# Editing a nanobody against a DUF1320 domain-containing protein

Target, a DUF1320 domain-containing protein: MTYATLPMLVKRFGEQTLIQLTDRADPPAGEIDGSIVDQELGNTDAVINGYVGNRYRLPLNPLPDMVADLALSIAIYKLHVFAPDQKIKDDYERALKTLKDISDGVAKLDAAGVEPASSGANGVRFIDRERPLTPENLHGFI

Starting nanobody, numbered sequentially along the chain: QVQLVESGGGLVQAEGSLRLSCLVSGDTLEYFSVGWYRQAPGKQREFVARISKGGGITYADSVRGRFTISKDNSKKTLYLQMGSLQPEDTAVYYCRLGASGYYWGQGTQVTVSS

Predicted structure:
Amino acid sequence: MTYATLPMLVKRFGEQTLIQLTDRADPPAGEIDGSIVDQELGNTDAVINGYVGNRYRLPLNPLPDMVADLALSIAIYKLHVFAPDQKIKDDYERALKTLKDISDGVAKLDAAGVEPASSGANGVRFIDRERPLTPENLHGFI
Amino acid sequence: QVQLVESGGGLVQAEGSLRLSCLVSGDTLEYFSVGWYRQAPGKQREFVARISKGGGITYADSVRGRFTISKDNSKKTLYLQMGSLQPEDTAVYYCRLGASGYYWGQGTQVTVSS
Repeated sequence: MTYATLPMLVKRFGEQTLIQLTDRADPPAGEIDGSIVDQELGNTDAVINGYVGNRYRLPLNPLPDMVADLALSIAIYKLHVFAPDQKIKDDYERALKTLKDISDGVAKLDAAGVEPASSGANGVRFIDRERPLTPENLHGFI
Repeated sequence: QVQLVESGGGLVQAEGSLRLSCLVSGDTLEYFSVGWYRQAPGKQREFVARISKGGGITYADSVRGRFTISKDNSKKTLYLQMGSLQPEDTAVYYCRLGASGYYWGQGTQVTVSS
């Protein structure tokens, strides 16, 4: 299962936008190309997993709502074969910054029950030497 | 994550009827054209019927007048009502979602005895 889904993309960005981004048939099919969407959703998951997998067990379970939101921002950007509008580009860059912060231990996924990648007996999940007085600080995600 | 599950196949006598169903997961049925294909032993998969995204219906000449395609978006289900069945209709029937041929079901066997 991918973190985001085609219905989520349609709800967020609109069916006509997804047709424009994915229908590469000649003559045009007039519908979304599911193979292109599924490929980019899979690619998006690989990007996210590459960032969070050093801190959290994969697959993420339960799936945090913020992860689906990050996946939507990344996937729509990657579906563009032309320059996207500024909001899509900005949201993509913000999503990558958030993922980098999670990978570096500066931020944490905001979800009950998500297990850290290490199940260390010490109870410290990320960086004990970098942030000794702020364990489990959940603010700082976007 | 889109999955298509066919049901309703089986053994039926010539001139009989069957109704095939295809349950489409993922709330995706409304975004795509949908259709049925079939593959008889030793033959290529062939088109049977399609509902275009705009609602237009097309049948293969071999089934026109005997088969009826329909869908129910609220039940997420594509149907094929098959009447006046003949032994040459024996095949594995597949539902398909989308024009690109990317989403297919596993198929359901229809066998028409004489």

All structures and binding effects below were computed, so experiments might tell a different story.

## CDR1 and CDR3 around the target's E31 and G34

The first step paired F32L with Y102S. The binder's F32, in CDR1, had packed against target L6, I32 and G34, while its Y102, in CDR3, lay on target G34, S35 and D38. Following these edits, predicted binding was far weaker, so the starting design remained the current lead. No reliable binding pose emerged. Losing both rings probably removed too much packing surface, though their effects could not be separated.

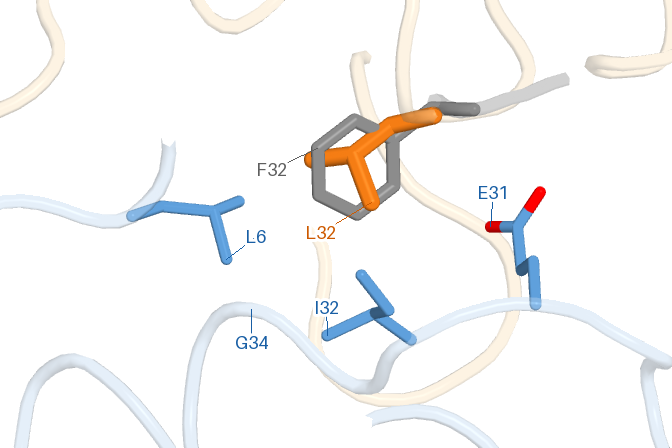
F32L, with the old side chain in gray, the new one in orange, and target L6, E31, I32 and G34 in blue. Dashes in these pictures mark polar contacts in a single prediction; the text goes by what most predictions agree on, which may be fewer bonds.

Next came S33H in CDR1, where serine had hydrogen-bonded to target E31, including through the backbone. The edit is worth a look because it severely impaired predicted binding. The model could not place this variant with any certainty. Histidine can donate hydrogen bonds too, but its ring may have been too bulky for so close an approach.

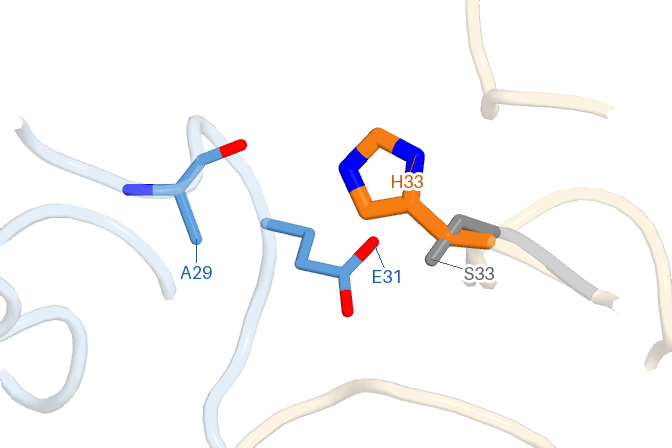
S33H overlaid on the earlier pose, beside target A29 and E31.

Let's talk about G98R and A99F, made together in CDR3. G98 had only grazed target E31, while A99 packed on it and made a backbone hydrogen bond. The pair hurt predicted binding badly and left no convincing pose. An arginine near a glutamate sounds attractive, but large side chains here may have kept the loop's backbone from reaching the target.

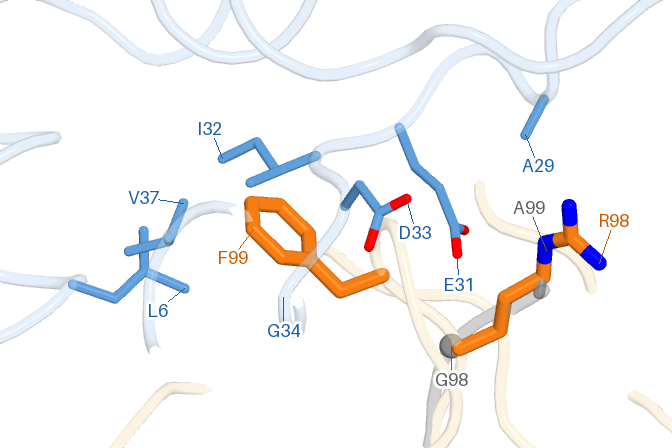
G98R and A99F overlaid on the earlier pose, near target E31, I32, D33 and G34.

Another step combined F32E, at the ring touching target L6, I32 and G34, with A99Y, at the alanine against target E31. With these edits, the binder likely ranked far below the current lead. Its position on the target was uncertain. A charge against nonpolar side chains and a large ring in place of a methyl group were both plausible culprits.

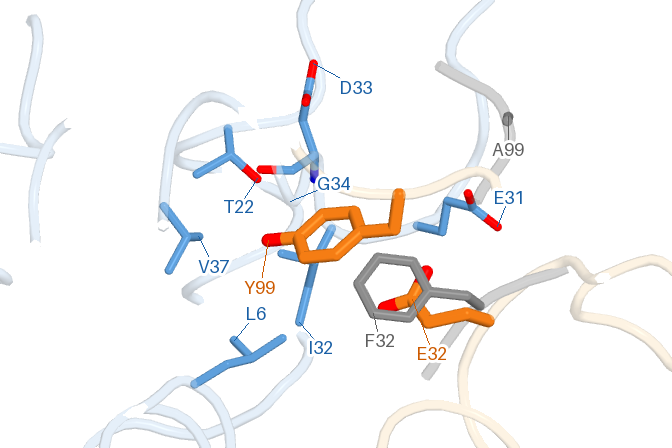
F32E and A99Y overlaid on the earlier pose, near target L6, E31, I32 and G34.

## CDR1 and CDR2 at the target's P7 and E15

T28Y changed a CDR1 threonine that had packed on target P7. The binder carrying it outperformed the current lead in predicted binding and took its place. Y28 reached target L6 as well as P7, although the binder's F32 lost its packing on target I32. Covering more of this nonpolar patch probably accounted for the gain.

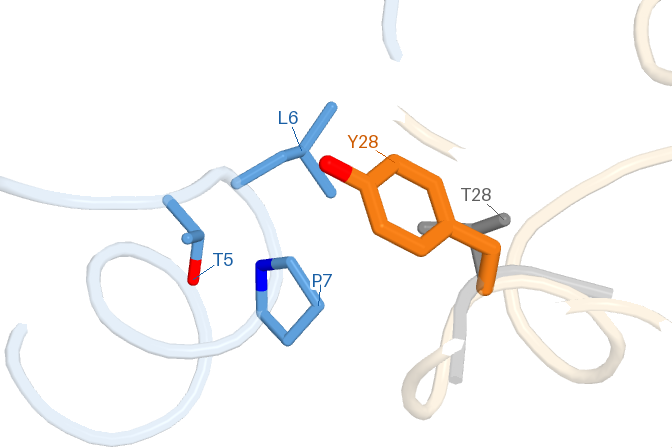
T28Y beside target T5, L6 and P7.

With Y28 carried forward, K53N was tried in CDR2. The lysine had formed a salt bridge with target E15 and packed on target E31. Following this edit, the binder was predicted to bind far more weakly. No dependable pose was found. Asparagine is shorter and neutral, so the result suggested that lysine's reach, charge or both mattered between these acidic residues.

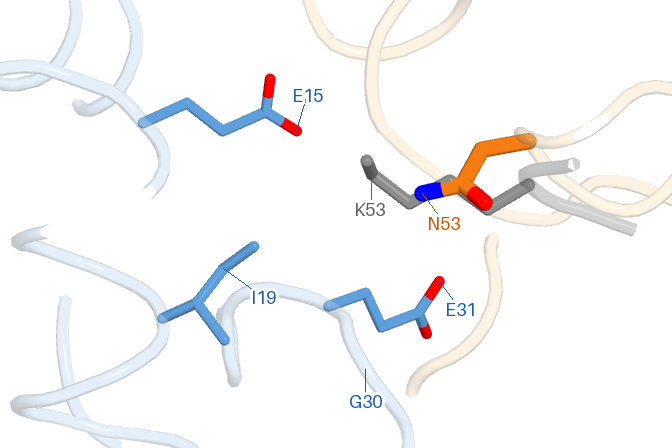
K53N overlaid on the earlier pose, near target E15, I19, G30 and E31.

## CDR3 along the target's G34–D38 helix

Y102I replaced the tyrosine lying across target G34, S35 and D38. This edit deserves attention because it greatly weakened computed binding. The model did not settle on a complex. Glycine leaves a helix surface exposed for a flat ring to rest on, and branched isoleucine may have been a poor fit there.

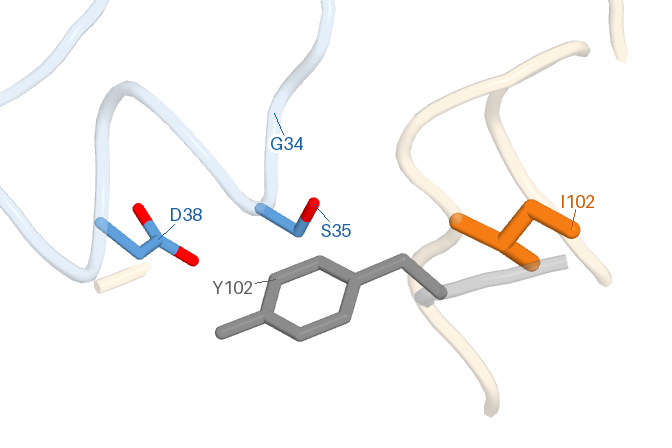
Y102I beside target G34, S35 and D38.

Now consider Y103H, next door in CDR3. Y103 had packed on target G34 and D38, hydrogen-bonding to the backbone of G34 and to D38. The edit did heavy damage to predicted binding. The binder shifted, and H103 held no consistent contact with the target. Histidine, shorter and mostly neutral, probably could not reach the same partners.

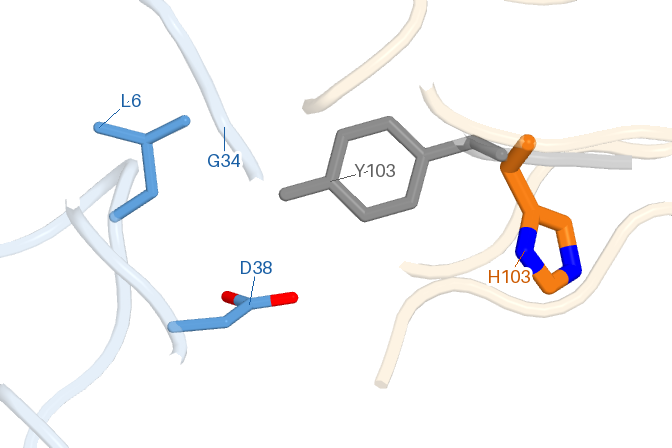
Y103H near target L6, G34 and D38.

The following step joined F32Y to Y102R. In the current lead, F32 packed on target L6, and Y102 on target G34, S35 and D38. With this pair, the binder was expected to rank far below the current lead, and it had no trustworthy pose. Arginine might have paired with target D38, but any such benefit did not rescue the variant. Losing the ring at 102 was a reasonable suspect, although this step did not isolate it.

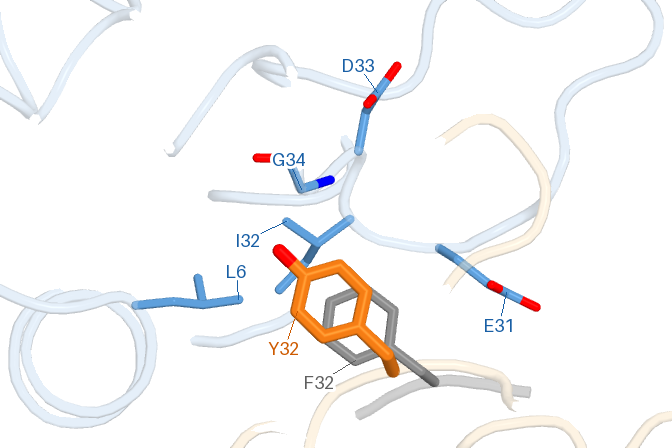
F32Y near target L6, E31, I32, D33 and G34.

Y102W put a different aromatic residue in place of the tyrosine on target G34, S35 and D38. This variant fell far short of the current lead in modelled binding. Again, the binder could not be placed reliably. Aromatic character alone was evidently insufficient, and since isoleucine had also fared badly, the site probably depended on tyrosine's particular shape, its hydroxyl or both.

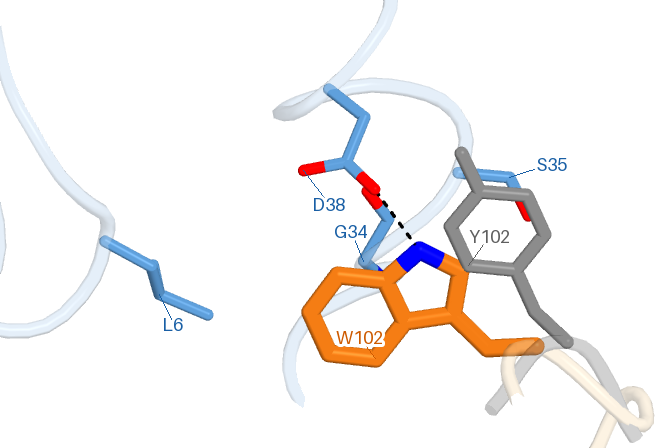
Y102W near target L6, G34, S35 and D38.

## CDR1 around the target's L6, and the contacts at D38

Y28I returned to the CDR1 tyrosine that packed on target L6 and P7. Following this edit, predicted binding was stronger, and the variant became the current lead. I28 touched the same residues. Elsewhere, the binder's F32 regained packing on target I32 and G34, and Y102 gained a hydrogen bond to target D38. The binder's K53 stopped packing on target E31, and Y103 lost its bond to the target G34 backbone. Isoleucine may have covered the nonpolar patch while letting neighboring residues settle better, though these mixed changes gave no single explanation.

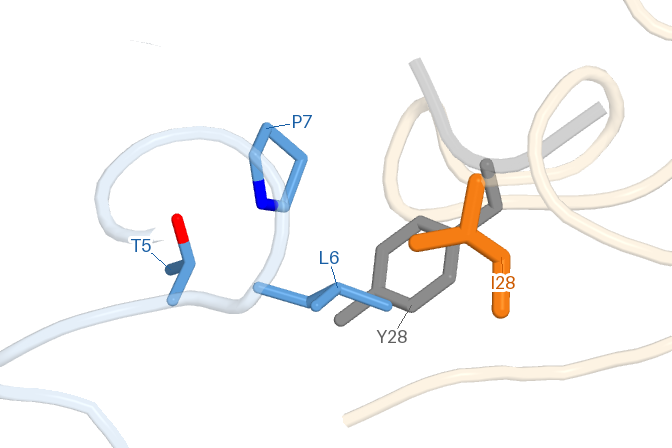
Y28I beside target T5, L6 and P7.

On that I28 background, G26W and Y103R were introduced together. G26, in CDR1, had scarcely brushed target P7, and Y103 now packed on target G34. The pair is worth a look because it improved predicted binding, and both edits entered the current lead. W26 spread over target T5, L6 and P7, while R103 formed a salt bridge with target D38.

The binder's K53 also gained a hydrogen bond to the target G30 backbone, and Y102 reached target L6. In exchange, I28 left target L6, F32 left target G34, and S33 lost its side-chain bond to target E31. Broader nonpolar coverage and a new charge pair were both plausible benefits, with arginine offering the length and charge that histidine lacked. Neither edit was tried alone, so neither could take the credit.

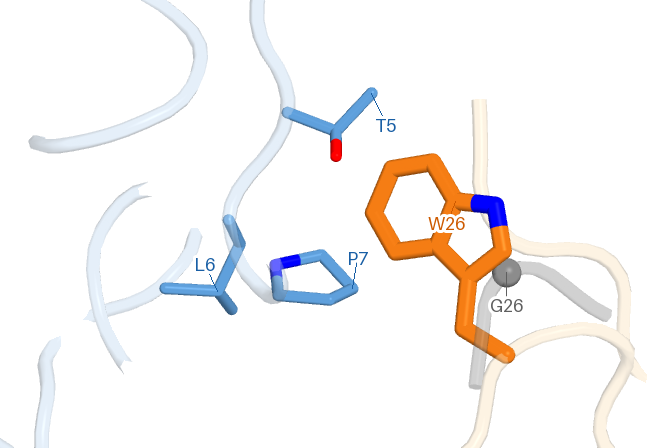
G26W beside target T5, L6 and P7.

That brings us to F32M, at the CDR1 ring then packed against target L6 and I32. It hurt predicted binding and was dropped. M32 made only glancing contact with target L6, E31, I32 and G34. The binder's S33 recovered its hydrogen bond to target E31 and A99 packed there, but Y102 lost target L6. A flexible chain probably filled this space less well than a rigid ring.

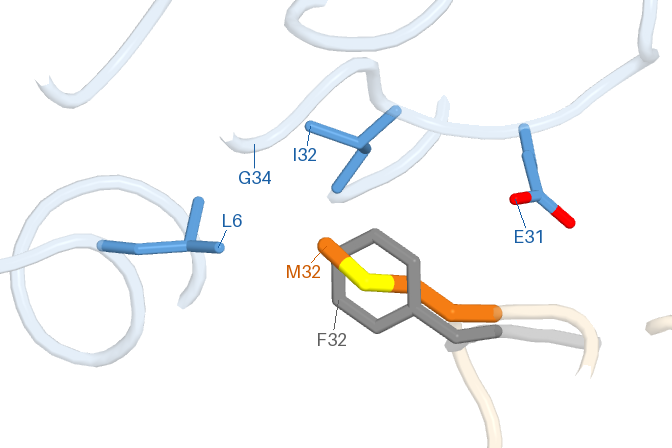
F32M among target L6, E31, I32 and G34.

F32Y was then tried alone, again replacing the phenylalanine on target L6 and I32. With this edit, the binder likely ranked alongside the current lead, which stayed unchanged. Y32 kept that packing, added target E31 and hydrogen-bonded to the target I32 backbone, while the binder's R103 lost its salt bridge to target D38. These changes may have offset each other. The result also pointed toward Y102R as the problem in the earlier pairing, though the background had since changed.

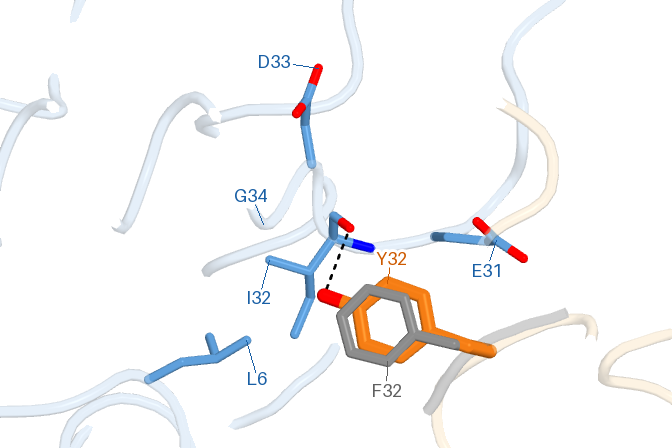
F32Y among target L6, E31, I32, D33 and G34.

Y31W enlarged the CDR1 ring resting on target V10 and E15. The binder carrying it roughly matched the current lead in predicted binding, and the edit was not kept. W31 retained those contacts and added target P7, but the binder's I28 lost P7 and Y102 lost target L6. The larger ring seemed to redistribute packing with little net benefit.

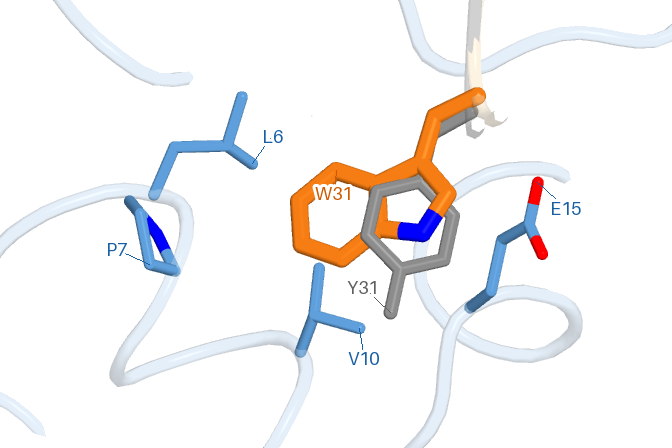
Y31W near target L6, P7, V10 and E15.

## The interface as a whole

The best design carried G26W, T28I (by way of tyrosine) and Y103R. It was predicted to bind far better than the starting nanobody, with a well-defined modelled interface.

Final sequence: QVQLVESGGGLVQAEGSLRLSCLVSWDILEYFSVGWYRQAPGKQREFVARISKGGGITYADSVRGRFTISKDNSKKTLYLQMGSLQPEDTAVYYCRLGASGYRWGQGTQVTVSS

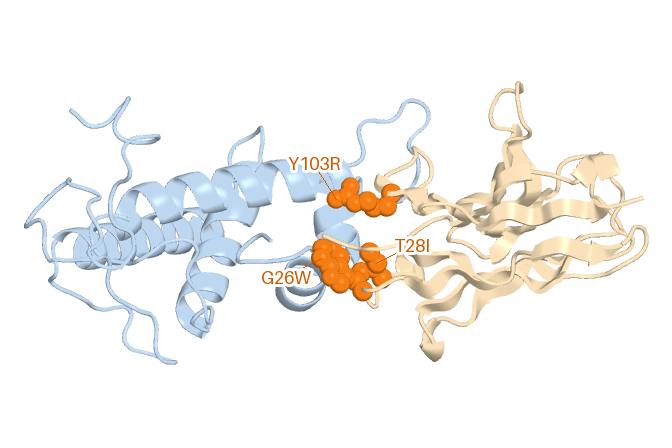
The final complex, with the target in pale blue, the binder in pale orange, and side chains that differ from the start as orange spheres.

The predictions favored nonpolar coverage of the target's T5–P7 patch, supplied by the binder's W26 and I28. They also favored aromatic rings nearby: phenylalanine or tyrosine at binder position 32 against target L6 and I32, and tyrosine or tryptophan at binder position 31 against target V10 and E15.

The target's acidic residues each suited a different partner. Target E15 paired with the binder's K53, while target E31 was approached through backbone hydrogen bonds from the binder's small S33 and A99. Target D38 took a hydrogen bond from the binder's Y102, which lay along the helix, and a salt bridge from R103, whose benefit was seen only together with W26.

On these predictions, the edits to avoid were any tested replacement of the binder's Y102, methionine at 32, histidine at 33 or 103, and asparagine at 53. Bulky residues at binder positions 98 and 99 also looked risky, although they were only tried in combinations.